Sequence changes in a minibinder against RNA 2',3'-cyclic phosphodiesterase

The target was RNA 2',3'-cyclic phosphodiesterase from unclassified Candidatus Omnitrophota.

Target sequence: MRAFIAVEIDHQAKQKISELILQLKKSNADVKWVTEDQMHFTLKFLGNIDKDKVRGISDSISSVSDNFNSFKIAFSRIGAFPSLNHPAVIWLGIDKGAESLKMLNEKIEAALEKSGFERESREFKPHLTLGRVRSDKNMLGLTKLLKETAFCLRNDVQINKLTLFQSNLSPKGATYSILLQKYLQNI

Starting binder sequence: MTYQELYRSPEFQRYIREKLPEIKREKLEYLVEHGTEYEFYNYAFDVYIEVYGKDYDSALEFLMFLFQ

The predicted pose of the binder on its target:
Amino acid sequence: MRAFIAVEIDHQAKQKISELILQLKKSNADVKWVTEDQMHFTLKFLGNIDKDKVRGISDSISSVSDNFNSFKIAFSRIGAFPSLNHPAVIWLGIDKGAESLKMLNEKIEAALEKSGFERESREFKPHLTLGRVRSDKNMLGLTKLLKETAFCLRNDVQINKLTLFQSNLSPKGATYSILLQKYLQNI
Amino acid sequence: MTYQELYRSPEFQRYIREKLPEIKREKLEYLVEHGTEYEFYNYAFDVYIEVYGKDYDSALEFLMFLFQ
Repeated sequence: MRAFIAVEIDHQAKQKISELILQLKKSNADVKWVTEDQMHFTLKFLGNIDKDKVRGISDSISSVSDNFNSFKIAFSRIGAFPSLNHPAVIWLGIDKGAESLKMLNEKIEAALEKSGFERESREFKPHLTLGRVRSDKNMLGLTKLLKETAFCLRNDVQINKLTLFQSNLSPKGATYSILLQKYLQNI
Repeated sequence: MTYQELYRSPEFQRYIREKLPEIKREKLEYLVEHGTEYEFYNYAFDVYIEVYGKDYDSALEFLMFLFQ
């Protein structure tokens, strides 16, 4: 089975990000926008794993969750790759809680390395992809909206659990099933 | 930086020679010479995801690293 470890984003935050996407869709640019099911922070890809490895992975996740406090994140401004003037990918940055996400990622990497999973060599940089640009259709309208649209979150997002997802591929795309969840510690 | 400059970068050239099958390298070369920027980036992202079995955010992180 294909699996990955992620932190989920609460429903209210997903609704606010979906509202932002609806505003950006007004550009009529050629963009493949993410769906709410795709709104999460992947901490580690496990690749194709045997079902008998799930218990060992569960123990590794518990070793992290039992020793990590829950925390809050806040989304920052809209960004784009390579730039807002020349967007190929549109993303939402993280300000508050970015260091806690990086620390959580590092703890997961270390725990899974002990279980035989190769460590990621590049620095974890938390961000949330909103969409990918497929052509230059209505690009001037898109770049104008990216620069002008205010993104204001009223509530911080609580990160309180680690989730092991199974990824199931179909002709219509990937679907995700929860294999297990482990709760972080309360302050 | 342009997508042609990214394609020519030592790090990207090492990646495509060491990790990609010849057919995928040839398509990236075709797109950098004859395609659009969006065709190049979308294929580069899709190929990275396929080769490493990862997601679009991972591919984006790789390309952003090369732009630094």

All structures and effects reported here were predicted by a structural model and remain unverified by experiment.

Design 1. D57Q changed an aspartate in helix 5 of the starting binder, the first baseline. D57 had formed hydrogen bonds with target H127 and T129, including the T129 backbone. The design ranked far lower and was discarded. The binder could no longer be placed reliably, perhaps because glutamine was too long for this polar site.

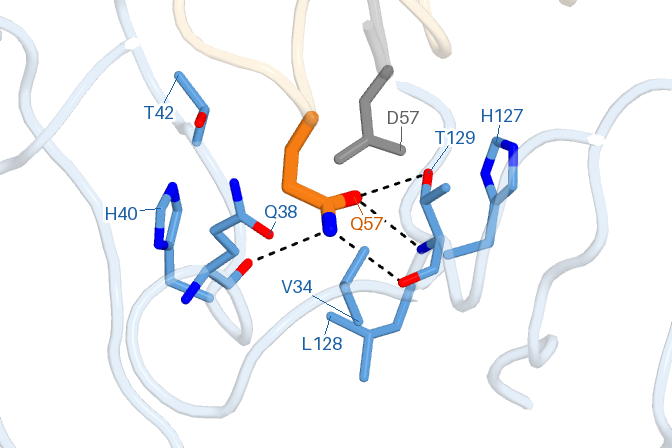
Binder change D57Q (old side chain gray, new orange), with target residues including H40, H127 and T129 in blue. Here and below, any dashes link polar atoms that lie close in one sampled model; only those that persist from model to model count as bonds in the text.

Design 2. D57E lengthened the same aspartate, the partner of target H127 and T129, while keeping its charge. Predicted affinity decreased, and D57 stayed. E57 still bonded to T129 but lost H127, and binder L60 lost contact with target W91. Since both glutamine and glutamate fared poorly, the extra methylene group was the likely problem.

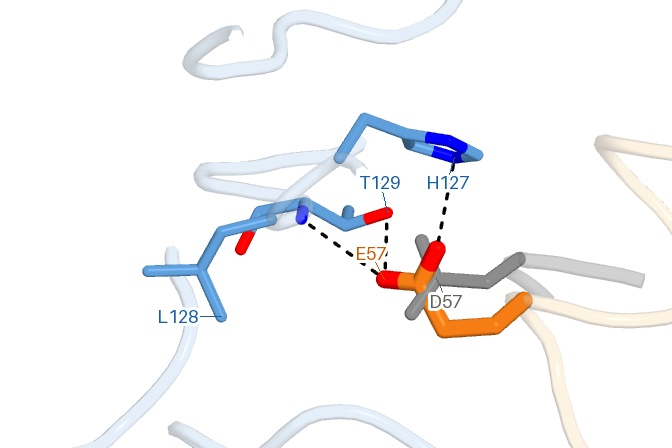
Binder change D57E beside target H127, L128 and T129.

Design 3. F65E replaced a helix 5 phenylalanine that had no lasting contact with the target. The change was predicted to boost binding and entered the baseline. E65 lay against target R122 and formed a salt bridge with it, while binder E61 gained contact with target K125. An acid probably complemented this basic loop better than an aromatic ring did.

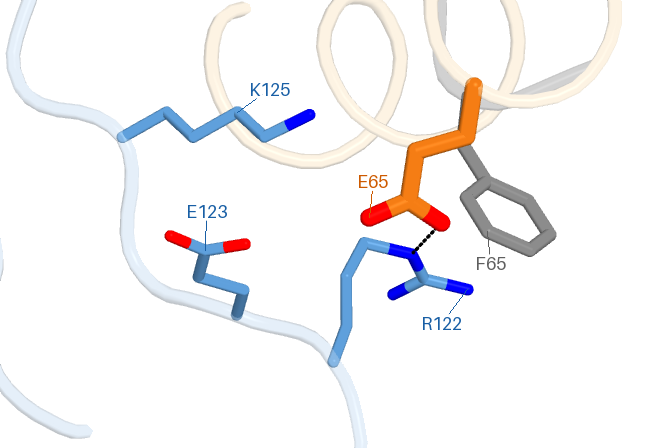
Binder change F65E with target R122, E123 and K125.

Design 4. N42E, F62E and F67Y were combined. In helix 4, binder N42 had hydrogen-bonded to the backbone of target V133; in helix 5, F62 had rested against target R122, and F67 against target F81 and P82. The predicted effect was strongly negative, and the baseline stood. No dependable binding arrangement emerged. Losing the amide at 42 or the ring at 62 may have mattered, but neither was tested alone.

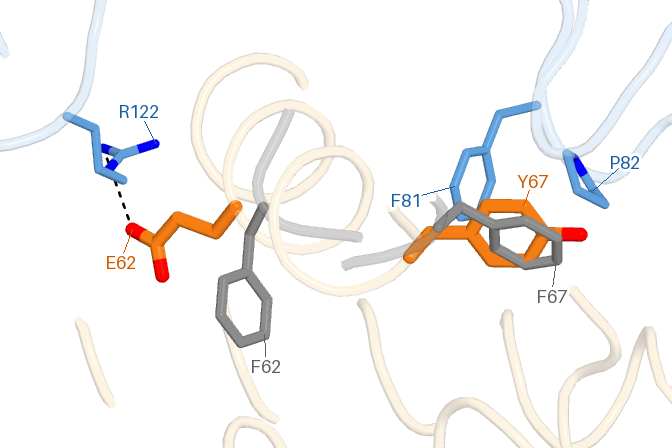
Binder changes F67Y and F62E with target F81, P82 and R122.

Design 5. N42K, E61P and F62D altered binder residues that had contacted, respectively, the target's V133 backbone, its K125 and H127, and its R122. This design ranked far below the baseline and was dropped. Its position on the target was uncertain. Proline may have distorted helix 5, although the design also shared the loss of N42 and F62 with design 4.

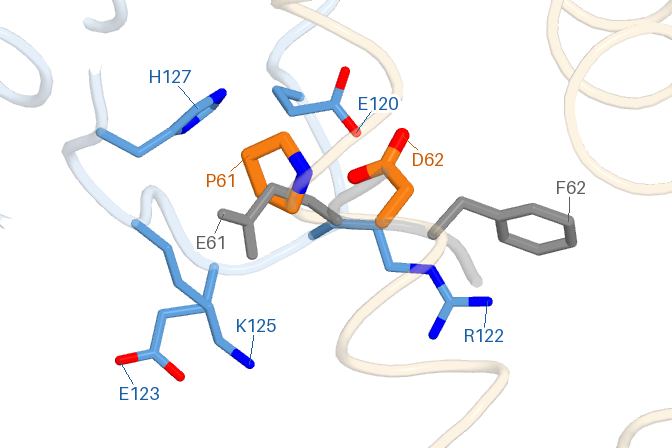
Binder changes E61P and F62D near target R122, K125 and H127.

Design 6. E61Q removed the charge from a helix 5 residue lying against target K125 and H127. Predicted affinity was essentially unchanged, so the baseline kept E61. Q61 still touched K125 and hydrogen-bonded to the target backbone at E123 and K125, and the backbone of binder D57 gained a bond to H127. Binder E65, however, no longer nestled against target R122, which may have offset these gains.

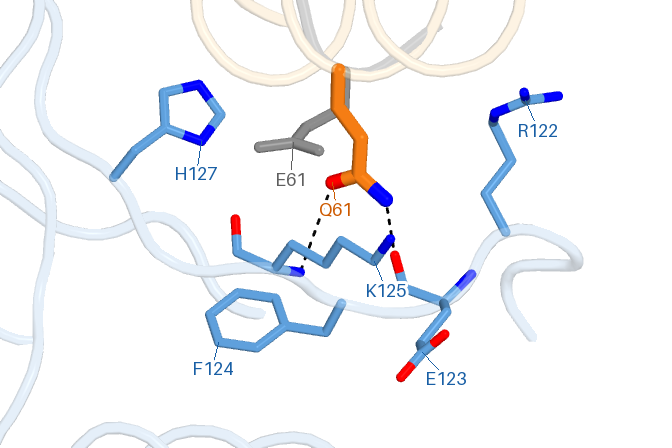
Binder change E61Q with target R122, E123, K125 and H127.

Design 7. Y52T, D57N and E61Q were introduced together. Binder Y52, in helix 4, had no persistent target contact; D57 had bonded to target H127 and T129, and E61 had touched target K125 and H127. The design ranked higher, and all three changes passed into the baseline. T52 remained without a steady partner. N57 bonded to the backbones of H127 and T129 and to the T129 side chain, and Q61 to the target backbone at E123 and K125. Binder E65 gained a salt bridge to K125, while binder Y48 lost its hydrogen bond to target R122. Asparagine, as short as aspartate but able to donate hydrogen bonds, plausibly suited the exposed backbone. E61Q alone had been neutral, but the contributions could not otherwise be separated.

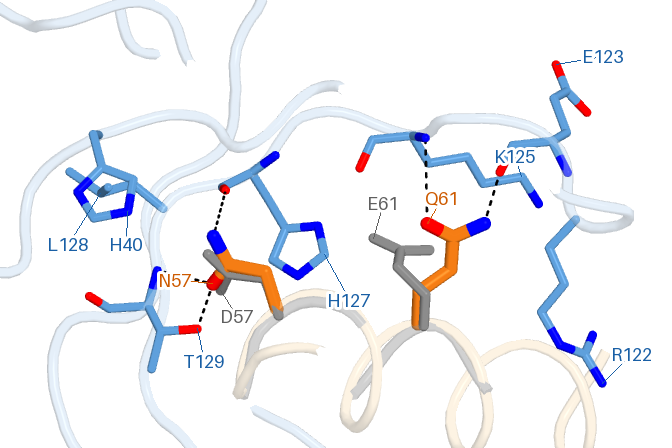
Binder changes D57N and E61Q with target E123, K125, H127 and T129.

Design 8. K54R exchanged one basic residue for another in the binder loop between helices 4 and 5, where lysine had touched target F45 and formed a salt bridge with target E120. The predicted effect was neutral, and K54 was retained. Arginine made the same contacts, with its charge near that of target R122, suggesting that either long, positive side chain could serve.

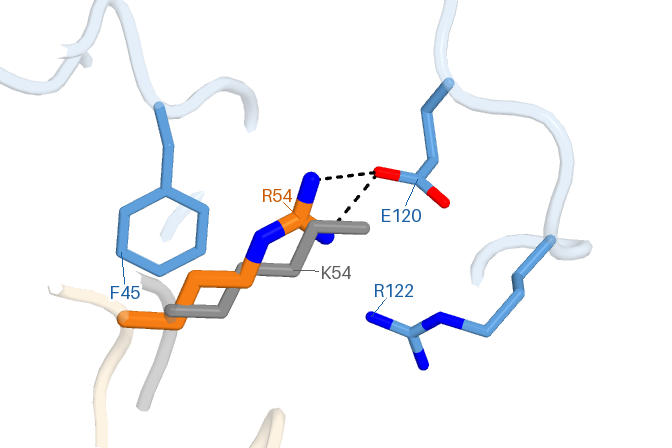
Binder change K54R with target F45, E120 and R122.

Design 9. Y38L and D46E in helix 4 accompanied D55L in the following loop. Binder Y38 had nestled among target A88, V133, R134, S135, D136 and M139; D46 had formed a salt bridge with target R132; and D55 had bonded to target T42 and touched target F45. Predicted affinity decreased sharply, and none was kept. L38 lost R134 and M139, E46 only grazed R132, and L55 lay against target F4 and T42 without the hydrogen bond. Binder E65 also lost its bridge to target K125. Reduced packing and lost polar contacts may both have contributed.

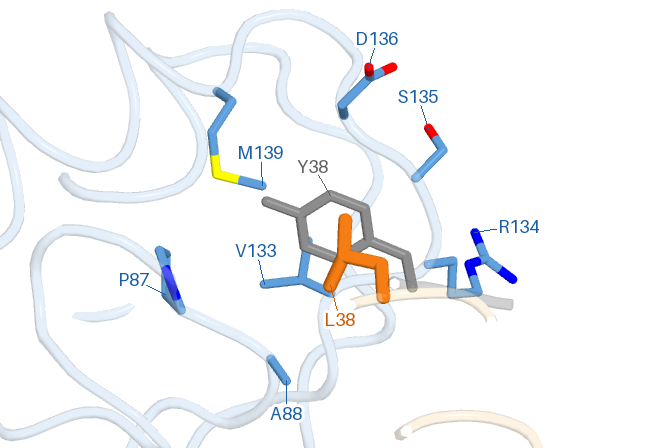
Binder change Y38L among target A88, V133, R134, D136 and M139.

Design 10. F67S removed a ring near the end of helix 5 that had leaned on target F81 and P82. The design ranked about level with the baseline and was not adopted. Serine scarcely reached F81, so the ring appeared dispensable, perhaps because binder Y41, L60, L63 and M64 also covered this hydrophobic patch.

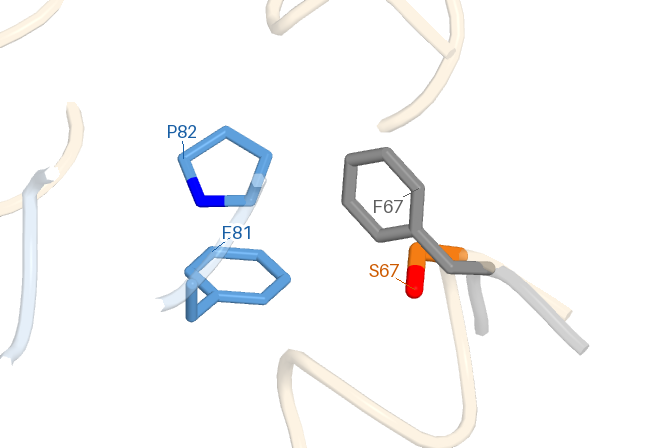
Binder change F67S beside target F81 and P82.

Design 11. Y56M replaced a tyrosine at the start of helix 5 that had rested against target T129. Predicted affinity increased, making this the new baseline. Methionine reached target V89 and R132 as well as T129. The backbone of binder N42 gained a hydrogen bond to R132, while binder D55 lost its bond to target T42. A flexible, nonpolar chain probably followed the surface of these target strands better than a rigid ring.

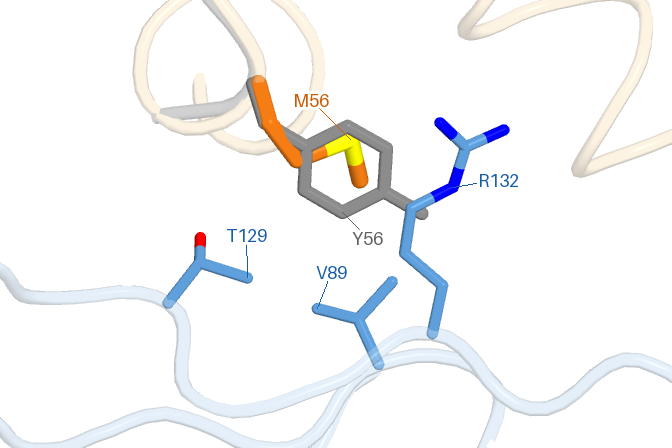
Binder change Y56M with target V89, T129 and R132.

Design 12. K54R was made again, now alongside M56, with the loop lysine still touching target F45 and paired with target E120. The ranking hardly moved, and lysine stayed. Arginine reproduced both interactions, so its larger charged group apparently offered nothing extra.

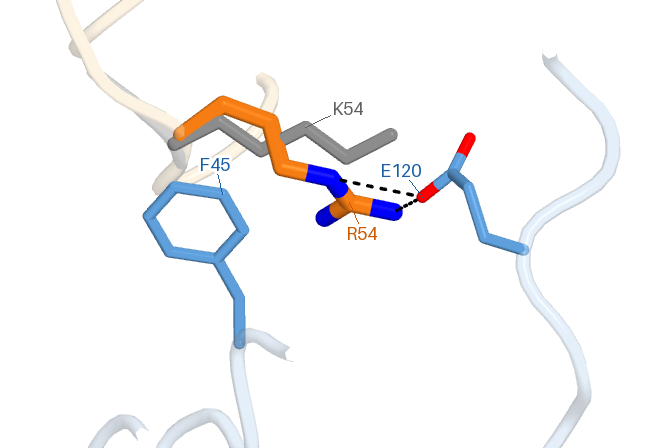
Binder change K54R with target F45 and E120.

Design 13. S58D placed an acid in helix 5, where serine had only brushed target F45. Predicted binding remained about the same, and the change was not carried forward. D58 formed a salt bridge with target R122 and binder Y48 regained its bond to that arginine, but the backbone of binder G53 lost its bond to target R2. With binder E11 and E65 already paired with R122, another acid may have been redundant.

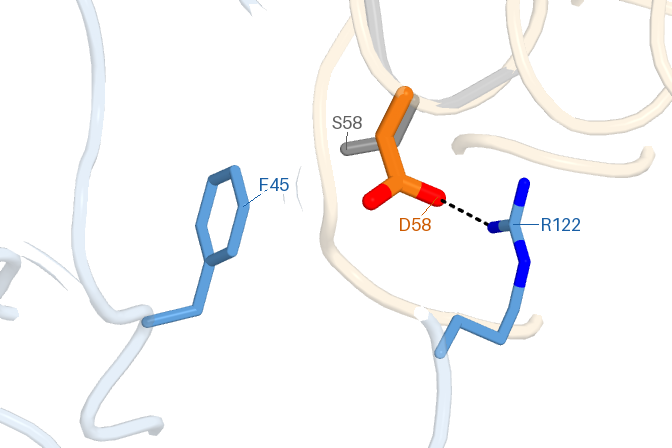
Binder change S58D with target F45 and R122.

Design 14. D46F in helix 4 was combined with Q61K and F67W in helix 5. Binder D46 had paired with target R132, Q61 had bonded to the backbone of target E123 and touched K125, and F67 had contacted target F81 and P82. The set was predicted to diminish binding greatly and was rejected. F46 made only marginal contact with R132, whereas K61 kept the E123 bond and lay against target R122, and W67 kept the old ring's partners. Binder N42 lost its bonds to target R132 and V133, amid other shifts. Disruption around R132 was a plausible cause, though a lysine beside the target's basic loop may also have hurt.

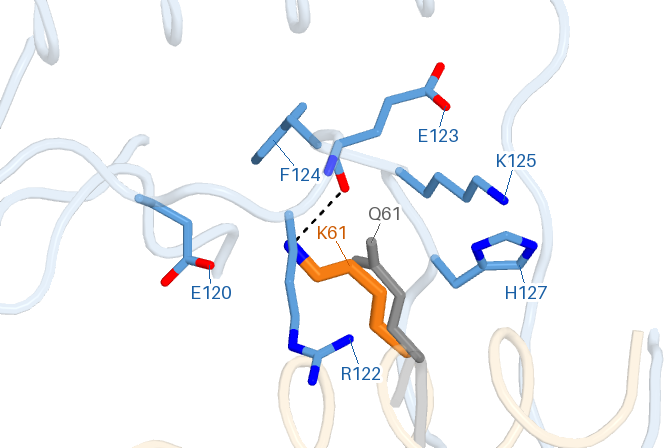
Binder change Q61K near target R122, E123 and K125.

Design 15. E11M, Y48R and Q61E changed helices 2, 4 and 5. Binder E11 had formed a salt bridge with target R122, Y48 had just reached that arginine, and Q61 had contacted target K125 and the E123 backbone. The design ranked lower, leaving the baseline in place. M11 had no stable contact, and R48 brought a positive charge close to R122. E61 touched target K125 and H127 but lacked the backbone bond. Binder N57 also lost the bond from its backbone to H127, and binder E65 its bridge to K125. A poorer charge match around R122 may have contributed, although no change was isolated.

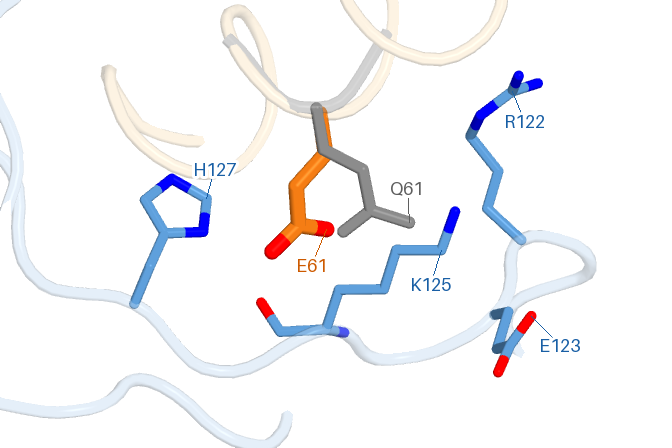
Binder change Q61E with target R122, E123, K125 and H127.

Design 16. K24H changed a helix 3 lysine with no regular partner on the target. No appreciable effect on binding was predicted, and K24 remained. Histidine likewise made no lasting contact, presumably because the position lay away from the interface.

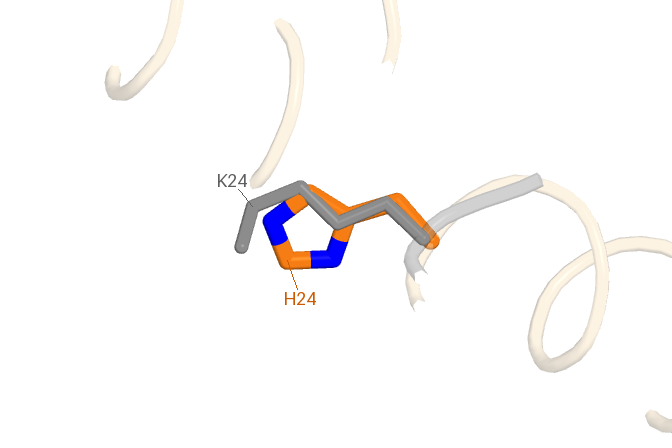
Binder change K24H, with no target residue near enough to be drawn.

Design 17. R14K replaced a helix 2 arginine that had not consistently touched the target. The design ranked alongside the baseline, which was kept. Lysine preserved the charge and also found no partner, which probably accounted for the outcome. The backbone bond from binder G53 to target R2 disappeared, for no reason evident in the contacts.

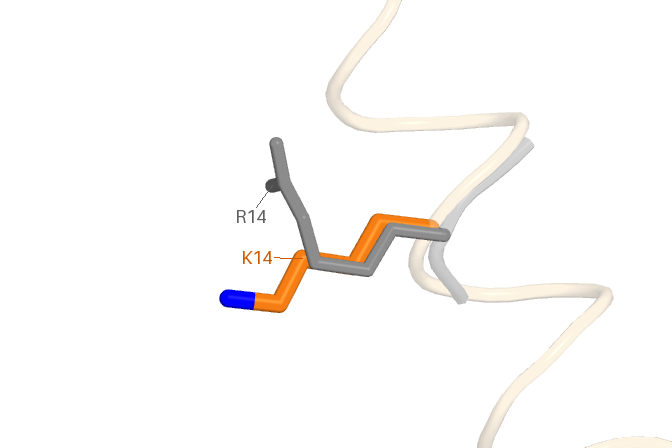
Binder change R14K, with no target residue close enough to appear.

Design 18. Y41P in helix 4 came with N57Y and M64Q in helix 5. Binder Y41 had lain against target F81, P82 and A88; N57 had bonded to target H127 and T129; and M64 had contacted target F81 and W91. The predicted effect was severely negative, and the changes were discarded. No reliable complex was obtained. A proline in a helix, a bulky ring at a site favoring short residues, and a polar group on an aromatic patch could each have been responsible.

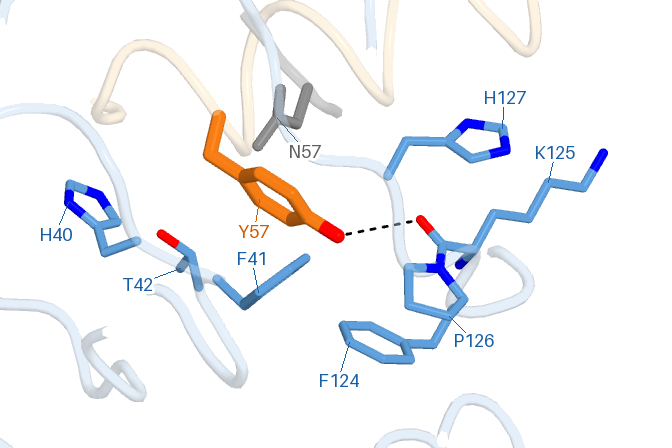
Binder change N57Y near target H40, T42, K125 and H127.

The best overall was design 11, which carried Y52T, Y56M, D57N, E61Q and F65E. It ranked far higher than the starting binder, and its interface was predicted with confidence.

Final binder sequence: MTYQELYRSPEFQRYIREKLPEIKREKLEYLVEHGTEYEFYNYAFDVYIEVTGKDMNSALQFLMELFQ

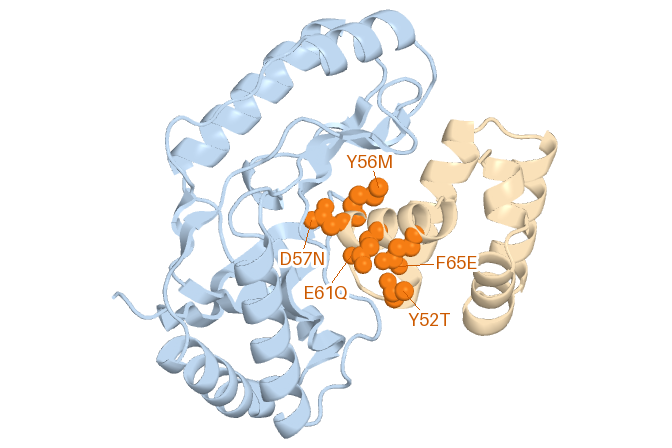
The final complex, with the target pale blue, the binder pale orange and side chains that differ from the start as orange spheres.

The predictions favored a binder that engaged this target mainly through helices 4 and 5. Binder Y41, F45, L60, L63 and M64 supplied aromatic and nonpolar cover for the patch around target F81, V89 and W91, while binder Y38 spanned the surface from target A88 to M139. These residues were never changed singly, so their importance was inferred largely from contacts. Flexible methionine was preferred to tyrosine at binder position 56, and the ring at 67 was optional.

Among polar residues, the predictions favored a short hydrogen-bonding side chain at binder position 57, asparagine or aspartate, facing target H127 and T129, and an acid at 65 facing target R122 and K125. The best design also paired binder E11 with target R122, binder D46 with target R132, and the binder amides N42 and Q61 with the target backbone. Lysine and arginine served equally at binder position 54, beside target E120.

The clearest thing to avoid was a longer side chain at binder position 57. Combinations that put proline in an interface helix, replaced binder N42 and F62, gave up the salt bridge to target R132, or set a positive charge at binder position 48 beside target R122 also ranked lower. A further acid near R122 and single changes away from the interface brought no predicted gain.